Designing a minibinder against a flavodoxin-like domain

A loop methionine, set among acidic side chains, marked the site on this target, a flavodoxin-like domain-containing protein from Alphaproteobacteria. The binder was a helical protein of 74 residues. All structures and binding outcomes here were computed, and none came from measurement.

Target sequence: MTKLNLLYASEMGTAMEVADNVALIVKEKSIDINQAELNDISMDELSNMNKVLIITSTTGDGDLPMMGEVFWEELSKTQINLKDVEYSVCALGDSSHFHFCGAGKKVDERLEELGARKVLDRHECDGDTEGYEEWATQSLDKLGY

Starting binder: SRKREEMYRIFDKYKDLFKKYGYNPELAEELYEELEELGKEAGEIFKKVAKKHPPFDYEAYIDLLRELKRLFRQ

Computed backbone of the complex, before any changes:
């Protein structure tokens, strides 16, 4: 079974908790998993992945937490081709801010621009984590698990 | 690790200040002091990165994080 890459960036711990809980869902389905901070993934490593789920919170200006900022700086500048990558994004945000879910939106848009295939529309949590389990299970179905 | 979590907390604390205002020697000194409290090796990496990036702008800030995440990997 193809390895699932579950990548995350968290500021206050919430996105990390969501990632941990999604990892339990993935493991219960007997899916081989690589769970990692976004900053630990190089562009070369990303280009060799096939199945990717990304969970990220958003800081006040619409940026990723610093846990993902090295990854974002590289992704925003790279010219790699992601044509073999299938993905979905779970974005945590707060609609009281102008840049609601801005980090997840930027990553989603850039991945698609580089040729990755979005298998499920980005999930957006507003001040909570509601719906992430359904997002995870639907994403796994769409990824062929 | 506990130090890796504290590293990210420090970087999240100063991110908007460096991004919005750019180089500020008082902010750079505050950042250095926080990192040196975290570990002497972190302070030395700050000095190395600062020499590469005069002035210490947001690009330097990201390069510093790239170096430090290797230091606190465990």
């Amino acid at each position: 079974m193809t390895k699932l890459n579950l990548l995350y960036a968290s500021e206050m711990g919430t996105a990390m908790e969501v990632a941990d809980n999604v990892a339990l869902i993935v493991k219960e389905k007997s899916i081989d998993i690589n769970q990692a901070e976004l900053n630990d993934i190089s562009m070369d490593e990303l280009s060799n992945m096939n199945k990717v789920l990304i969970i990220t919170s958003t800081t006040g200006d619409g940026d990723l937490p610093m846990m993902g900022e090295v990854f974002w700086e590289e992704l925003s500048k790279t010219q790699i081709n992601l044509k073999d990558v299938e993905y979905s994004v779970c974005a945590l945000g707060d609609s009281s801010h102008f840049h609601f879910c801005g980090a997840g939106k930027k990553v989603d848009e850039r991945l698609e621009e580089l040729g990755a295939r979005k298998v499920l529309d980005r999930h957006e949590c507003d001040g909570d984590t509601e719906g992430y389990e359904e997002w995870a299970t639907q994403s796994l179905d769409k990824l062929g698990y | 690790s506990r130090k890796r979590e504290e590293m990210y907390r420090i970087f999240d604390k100063y991110k908007d200040l460096f991004k919005k205002y750019g180089y500020n020697p008082e902010l750079a000194e505050e950042l250095y002091e926080e990192l040196e409290e975290l570990g002497k090796e972190a302070g030395e990496i700050f000095k190395k990165v600062a020499k590469k990036h005069p002035p210490f702008d947001y690009e330097a800030y990201i390069d510093l994080l790239r170096e430090l995440k290797r230091l606190f990997r465990q």

The binder's first and fourth helices met around that methionine, target M66. Replacements below always refer to the binder, and target residues are labelled as such.

1. The first step was D12E/A50S/K69I. D12 lay against target E11 and M66, A50 had no lasting contact, and K69 hydrogen-bonded to the backbone of target N39. The predicted effect was favorable for binding, so this became the working design. E12 kept the old contacts and reached target P65, I69 packed against target N39 and V70, and binder R73 gained a salt bridge to target D40. Broader packing may have helped, though no replacement was tested alone.

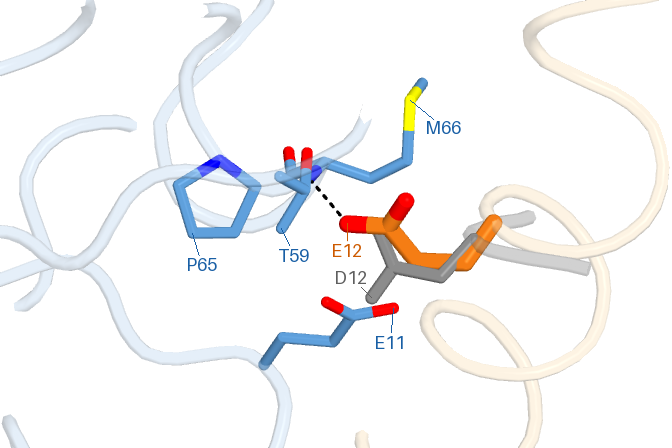
D12E beside target E11, T59, P65 and M66, with the old side chain gray, the new one orange and target residues blue. Here and below, any dashes link polar atoms that lie close in one sampled model; the description keeps to bonds found in a majority of the models.

2. In F11M/Y14F/D63E, only F11 had been a steady contact, resting on target M66. The variant was predicted to bind less strongly than the working design. M11 only grazed the target methionine, and binder R73 lost its salt bridge. A flexible chain may have covered the methionine less well than a flat ring.

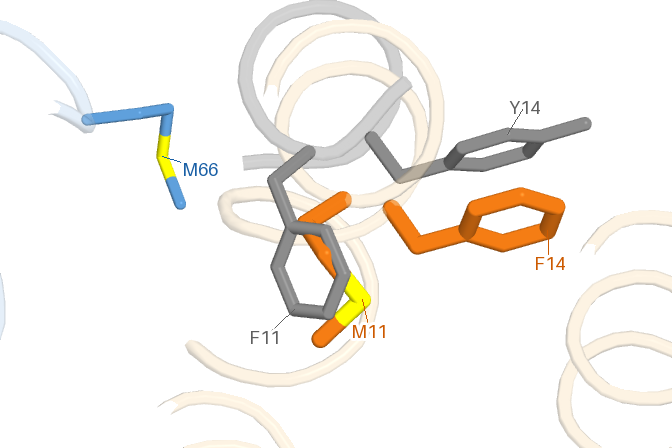
F11M and Y14F with target M66.

3. R4F/F11Y/K15M altered R4, which paired with target E37 and D40, along with F11 and K15, both on target M66. K15 also bonded to target T59, D63 and the L64 backbone. The computed outcome was strongly negative for binding. No reliable pose emerged, but removing two positive charges facing acids was a plausible cause.

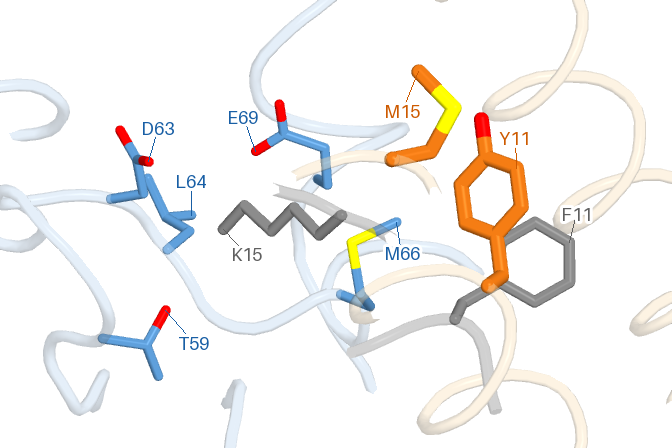
K15M and F11Y overlaid on the earlier pose, with target T59, D63, L64, M66 and E69.

4. F11L/K15M/K19L changed two residues on target M66, plus K19, which shared target D63 with K15. Predicted binding was worse than that of the working design. L11 still packed on the methionine and binder Y61 picked up target E69, but M15 scarcely made contact and L19 made none. Leaving target D63 without either polar partner likely hurt.

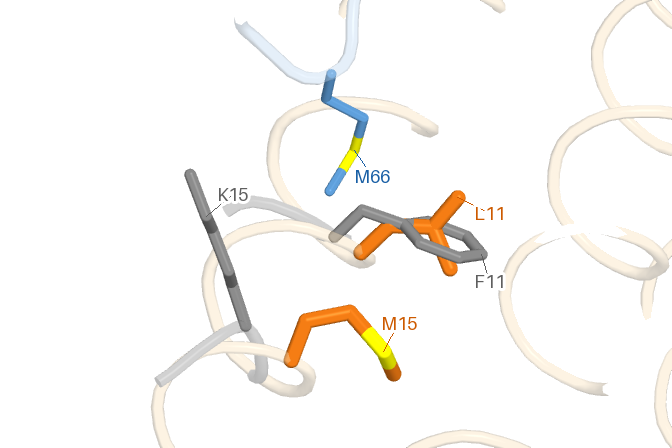
K15M and F11L with target M66, the old binder overlaid on the new pose.

5. Next came E37A/Y58R/I69Y. Binder E37 had no steady contact, Y58 hydrogen-bonded to target E69, and I69 lay on target N39 and V70. Together the replacements sharply reduced predicted affinity. R58 formed salt bridges with target E69 and E73, while Y69 lost target V70. The new charge pairs evidently could not make up for a poorer fit, perhaps at position 69.

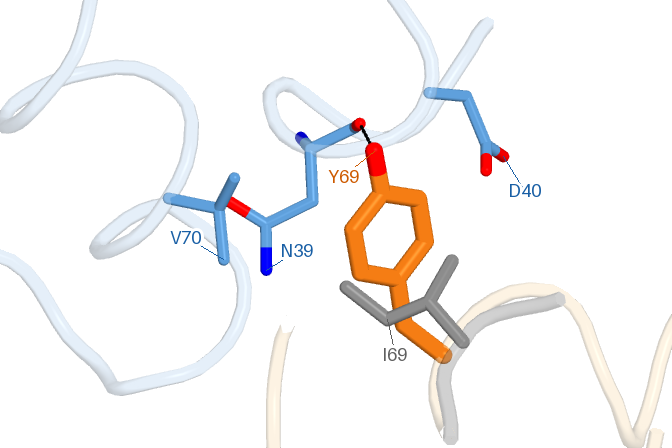
I69Y with target N39, D40 and V70.

6. K15Y/D16G/Y61F replaced K15 with its several polar bonds, D16 near the like-charged target D63, and Y61 on target M66. The modelled effect was favorable for binding, and all three were carried into the working design. Y15 hydrogen-bonded to target D63 and packed against it and target M66, which F61 also still covered. Binder K19 now packed on target D61, and binder R66 gained a salt bridge to target E73. Tyrosine offered a polar tip that methionine had lacked, and G16 probably relieved repulsion, but their shares could not be separated.

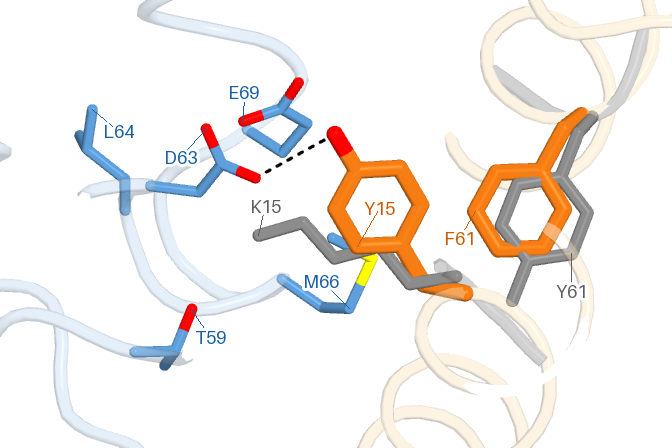
K15Y and Y61F with target T59, D63, L64, M66 and E69.

7. R4H/E12L/Y58Q touched three separate spots: R4 at target E37 and D40, E12 at target E11, P65 and M66, and Y58 at target E69. The variant was expected to bind far less strongly. Its placement was uncertain, so contacts could not explain the drop, although E12 had hydrogen-bonded to the target M66 backbone and a leucine side chain could not.

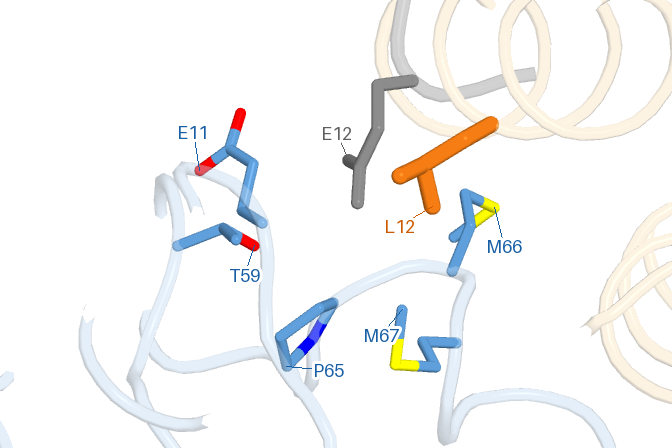
E12L overlaid on the earlier pose, with target E11, T59, P65, M66 and M67.

8. In R4H/K19Y/I69S, R4 had paired with target E37 and D40, K19 with target D61 and D63, and I69 had covered target N39 and V70. Against the working design, the computed result was strongly negative. H4 hydrogen-bonded to target E37 without a salt bridge, Y19 lost contact, and S69 merely brushed target N39. Both charge pairing and packing seemed to suffer.

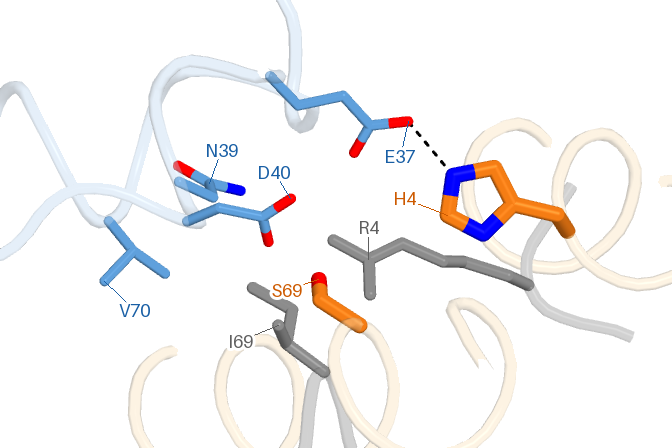
R4H and I69S with target E37, N39, D40 and V70.

9. E5N/Y58D/I62K changed the noncontacting E5, Y58 at target E69, and I62, which packed on target E69 and E73. Binding was predicted to be much worse. K62 formed salt bridges with both glutamates, but D58 made no contact and binder Y15 lost its hydrogen bond. As in step 5, extra salt bridges did not rescue a variant lacking Y58.

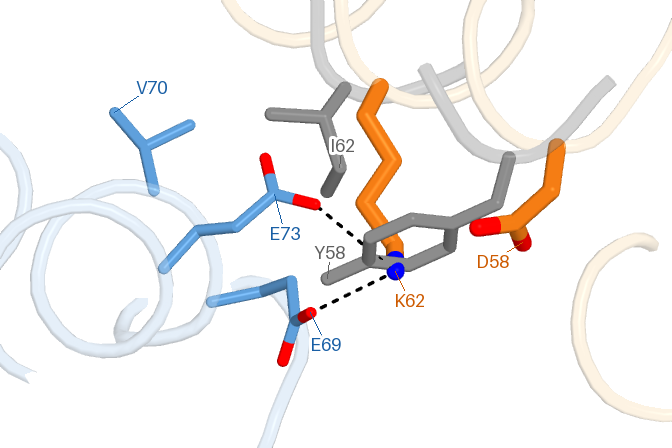
I62K and Y58D with target E69, V70 and E73.

10. This step tried Y8V/I62N/R73A. Y8 hydrogen-bonded to target E37 and N39 and packed on target M66 and M67, I62 lay on target E69 and E73, and R73 by then had no steady partner. The replacements greatly lowered expected affinity. No convincing complex was found, possibly because valine had neither tyrosine's reach nor its hydroxyl.

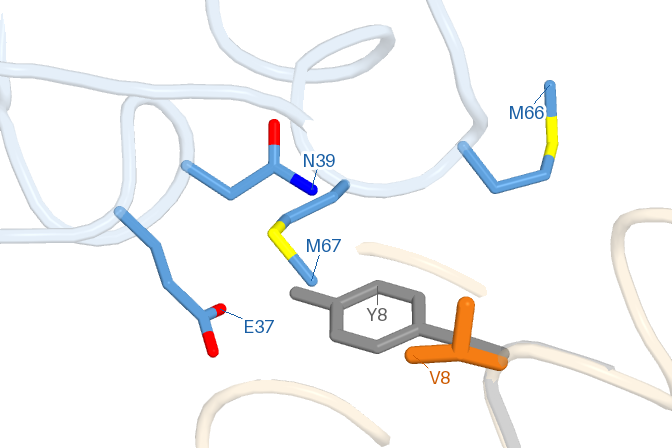
Y8V overlaid on the earlier pose, with target E37, N39, M66 and M67.

11. R4H/F11N/I62L involved R4's two salt bridges, F11 on target M66, and I62 on target E69 and E73. The predicted effect was highly unfavorable. The pose was unresolved, though a mostly neutral histidine facing acids and a polar asparagine facing methionine both looked ill suited.

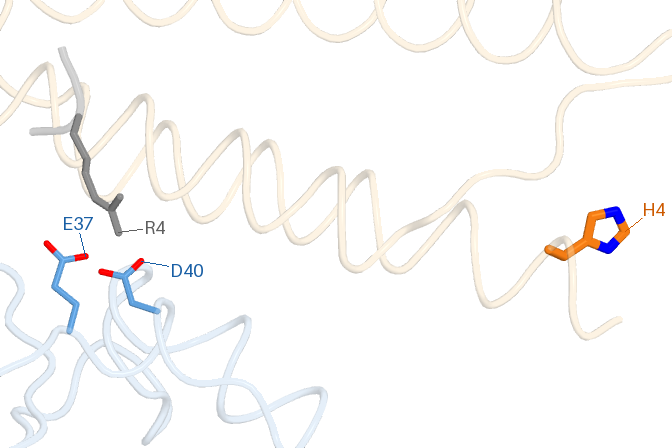
R4H overlaid on the earlier pose, with target E37 and D40.

12. K19Y/I62T/I69T replaced the lysine at target D61 and D63 and the isoleucines at target E69/E73 and N39/V70. This variant was predicted to bind much less strongly. All three new residues made only glancing contact, and binder Y8 lost its bond to target N39. Threonine kept isoleucine's branching but apparently offered too little nonpolar bulk.

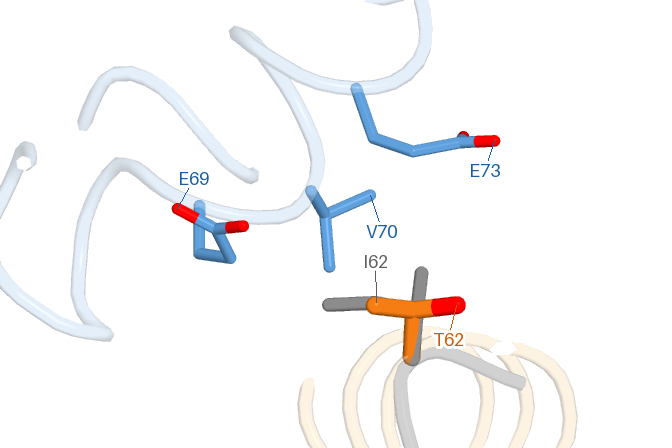
I62T with target E69, V70 and E73.

13. In R4K/R66D/R73Q, R4 had held target E37 and D40, R66 had lain on target V70 while pairing with target E73 and E74, and R73 had been free. The computed outcome was strongly negative, with no trustworthy pose. Putting aspartate opposite two glutamates was the likeliest problem, so the milder R4K could not be judged.

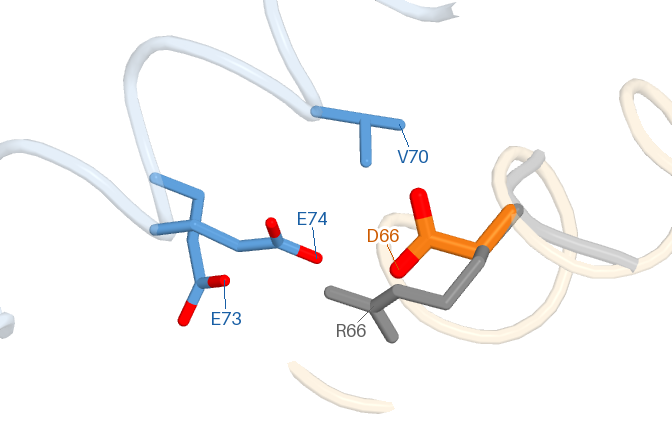
R66D overlaid on the earlier pose, with target V70, E73 and E74.

14. Y8H/F61N/L65F changed three residues packed on target M66, with L65 also touching target V70. Modelled binding was far worse than that of the working design. The binder could not be placed reliably, and the mix of smaller polar residues and a bulkier ring may have spoiled the pocket around the methionine.

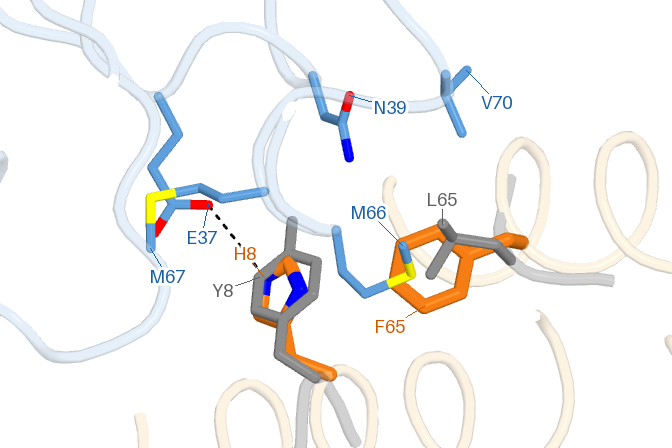
Y8H and L65F with target E37, N39, M66, M67 and V70.

15. F11I/E12L/K19D altered two contacts with target M66 and the lysine paired with target D61 and D63. The replacements cut predicted affinity steeply. No dependable pose resulted, but D19 would presumably have been repelled by both target aspartates.

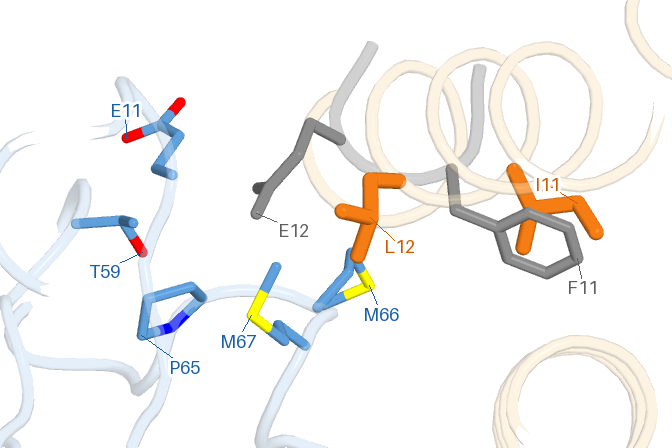
E12L and F11I overlaid on the earlier pose, with target E11, T59, P65, M66 and M67.

16. F11L/K19F/I69N replaced F11 on target M66, K19 at target D61 and D63, and I69 on target N39 and V70. The expected effect was highly unfavorable, and the pose was uncertain. L11 had still packed in step 4, so the lost charge at 19 and added polarity at 69 were plausible contributors.

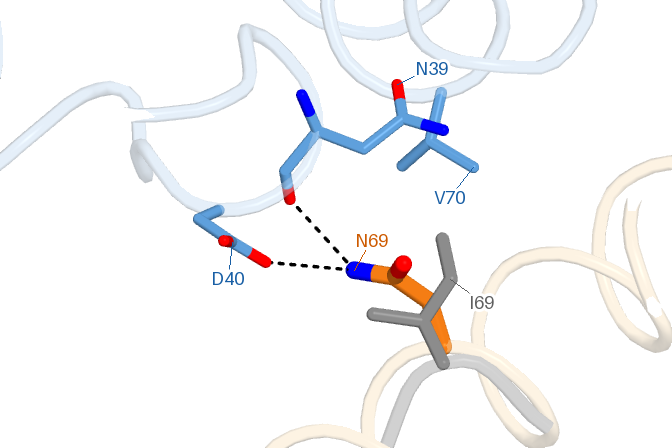
I69N with target N39, D40 and V70.

The best design came from step 6 and carried D12E/K15Y/D16G/A50S/Y61F/K69I. It had a confidently modelled interface and was predicted to bind far better than the start.

Final binder: SRKREEMYRIFEKYYGLFKKYGYNPELAEELYEELEELGKEAGEIFKKVSKKHPPFDYEAFIDLLRELIRLFRQ

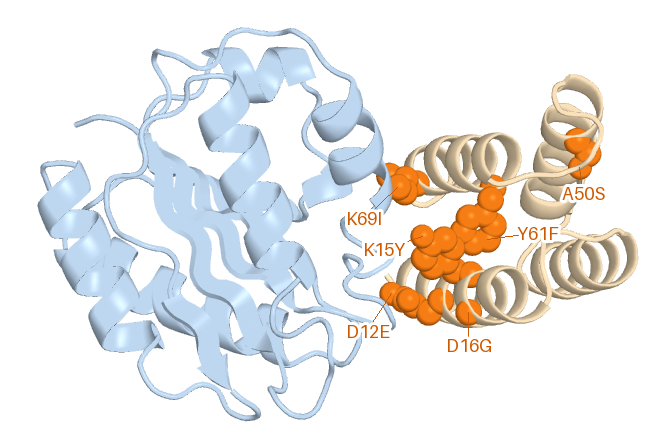
The final complex, with the target pale blue, the binder pale orange and side chains that differ from the start as orange spheres.

Since replacements always came in threes, preferences at single positions remained inferences. The predictions favored surrounding target M66 with aromatic and aliphatic side chains: binder Y8, F11, Y15, F61 and L65. The two tyrosines also supplied hydrogen bonds, Y8 to target E37 and N39 and Y15 to target D63. Binder E12 bonded to the methionine's backbone and was tolerated despite nearby target E11.

Around that center, the models favored positive charges at binder R4 (target E37 and D40), K19 (target D61 and D63) and R66 (target E73 and E74). They also favored Y58 bonding to target E69, I62 lying on target E69 and E73, and I69 covering target N39 and V70. They argued against acids facing the target's acidic clusters, small polar residues in the packing positions, and giving up close fit just to add salt bridges.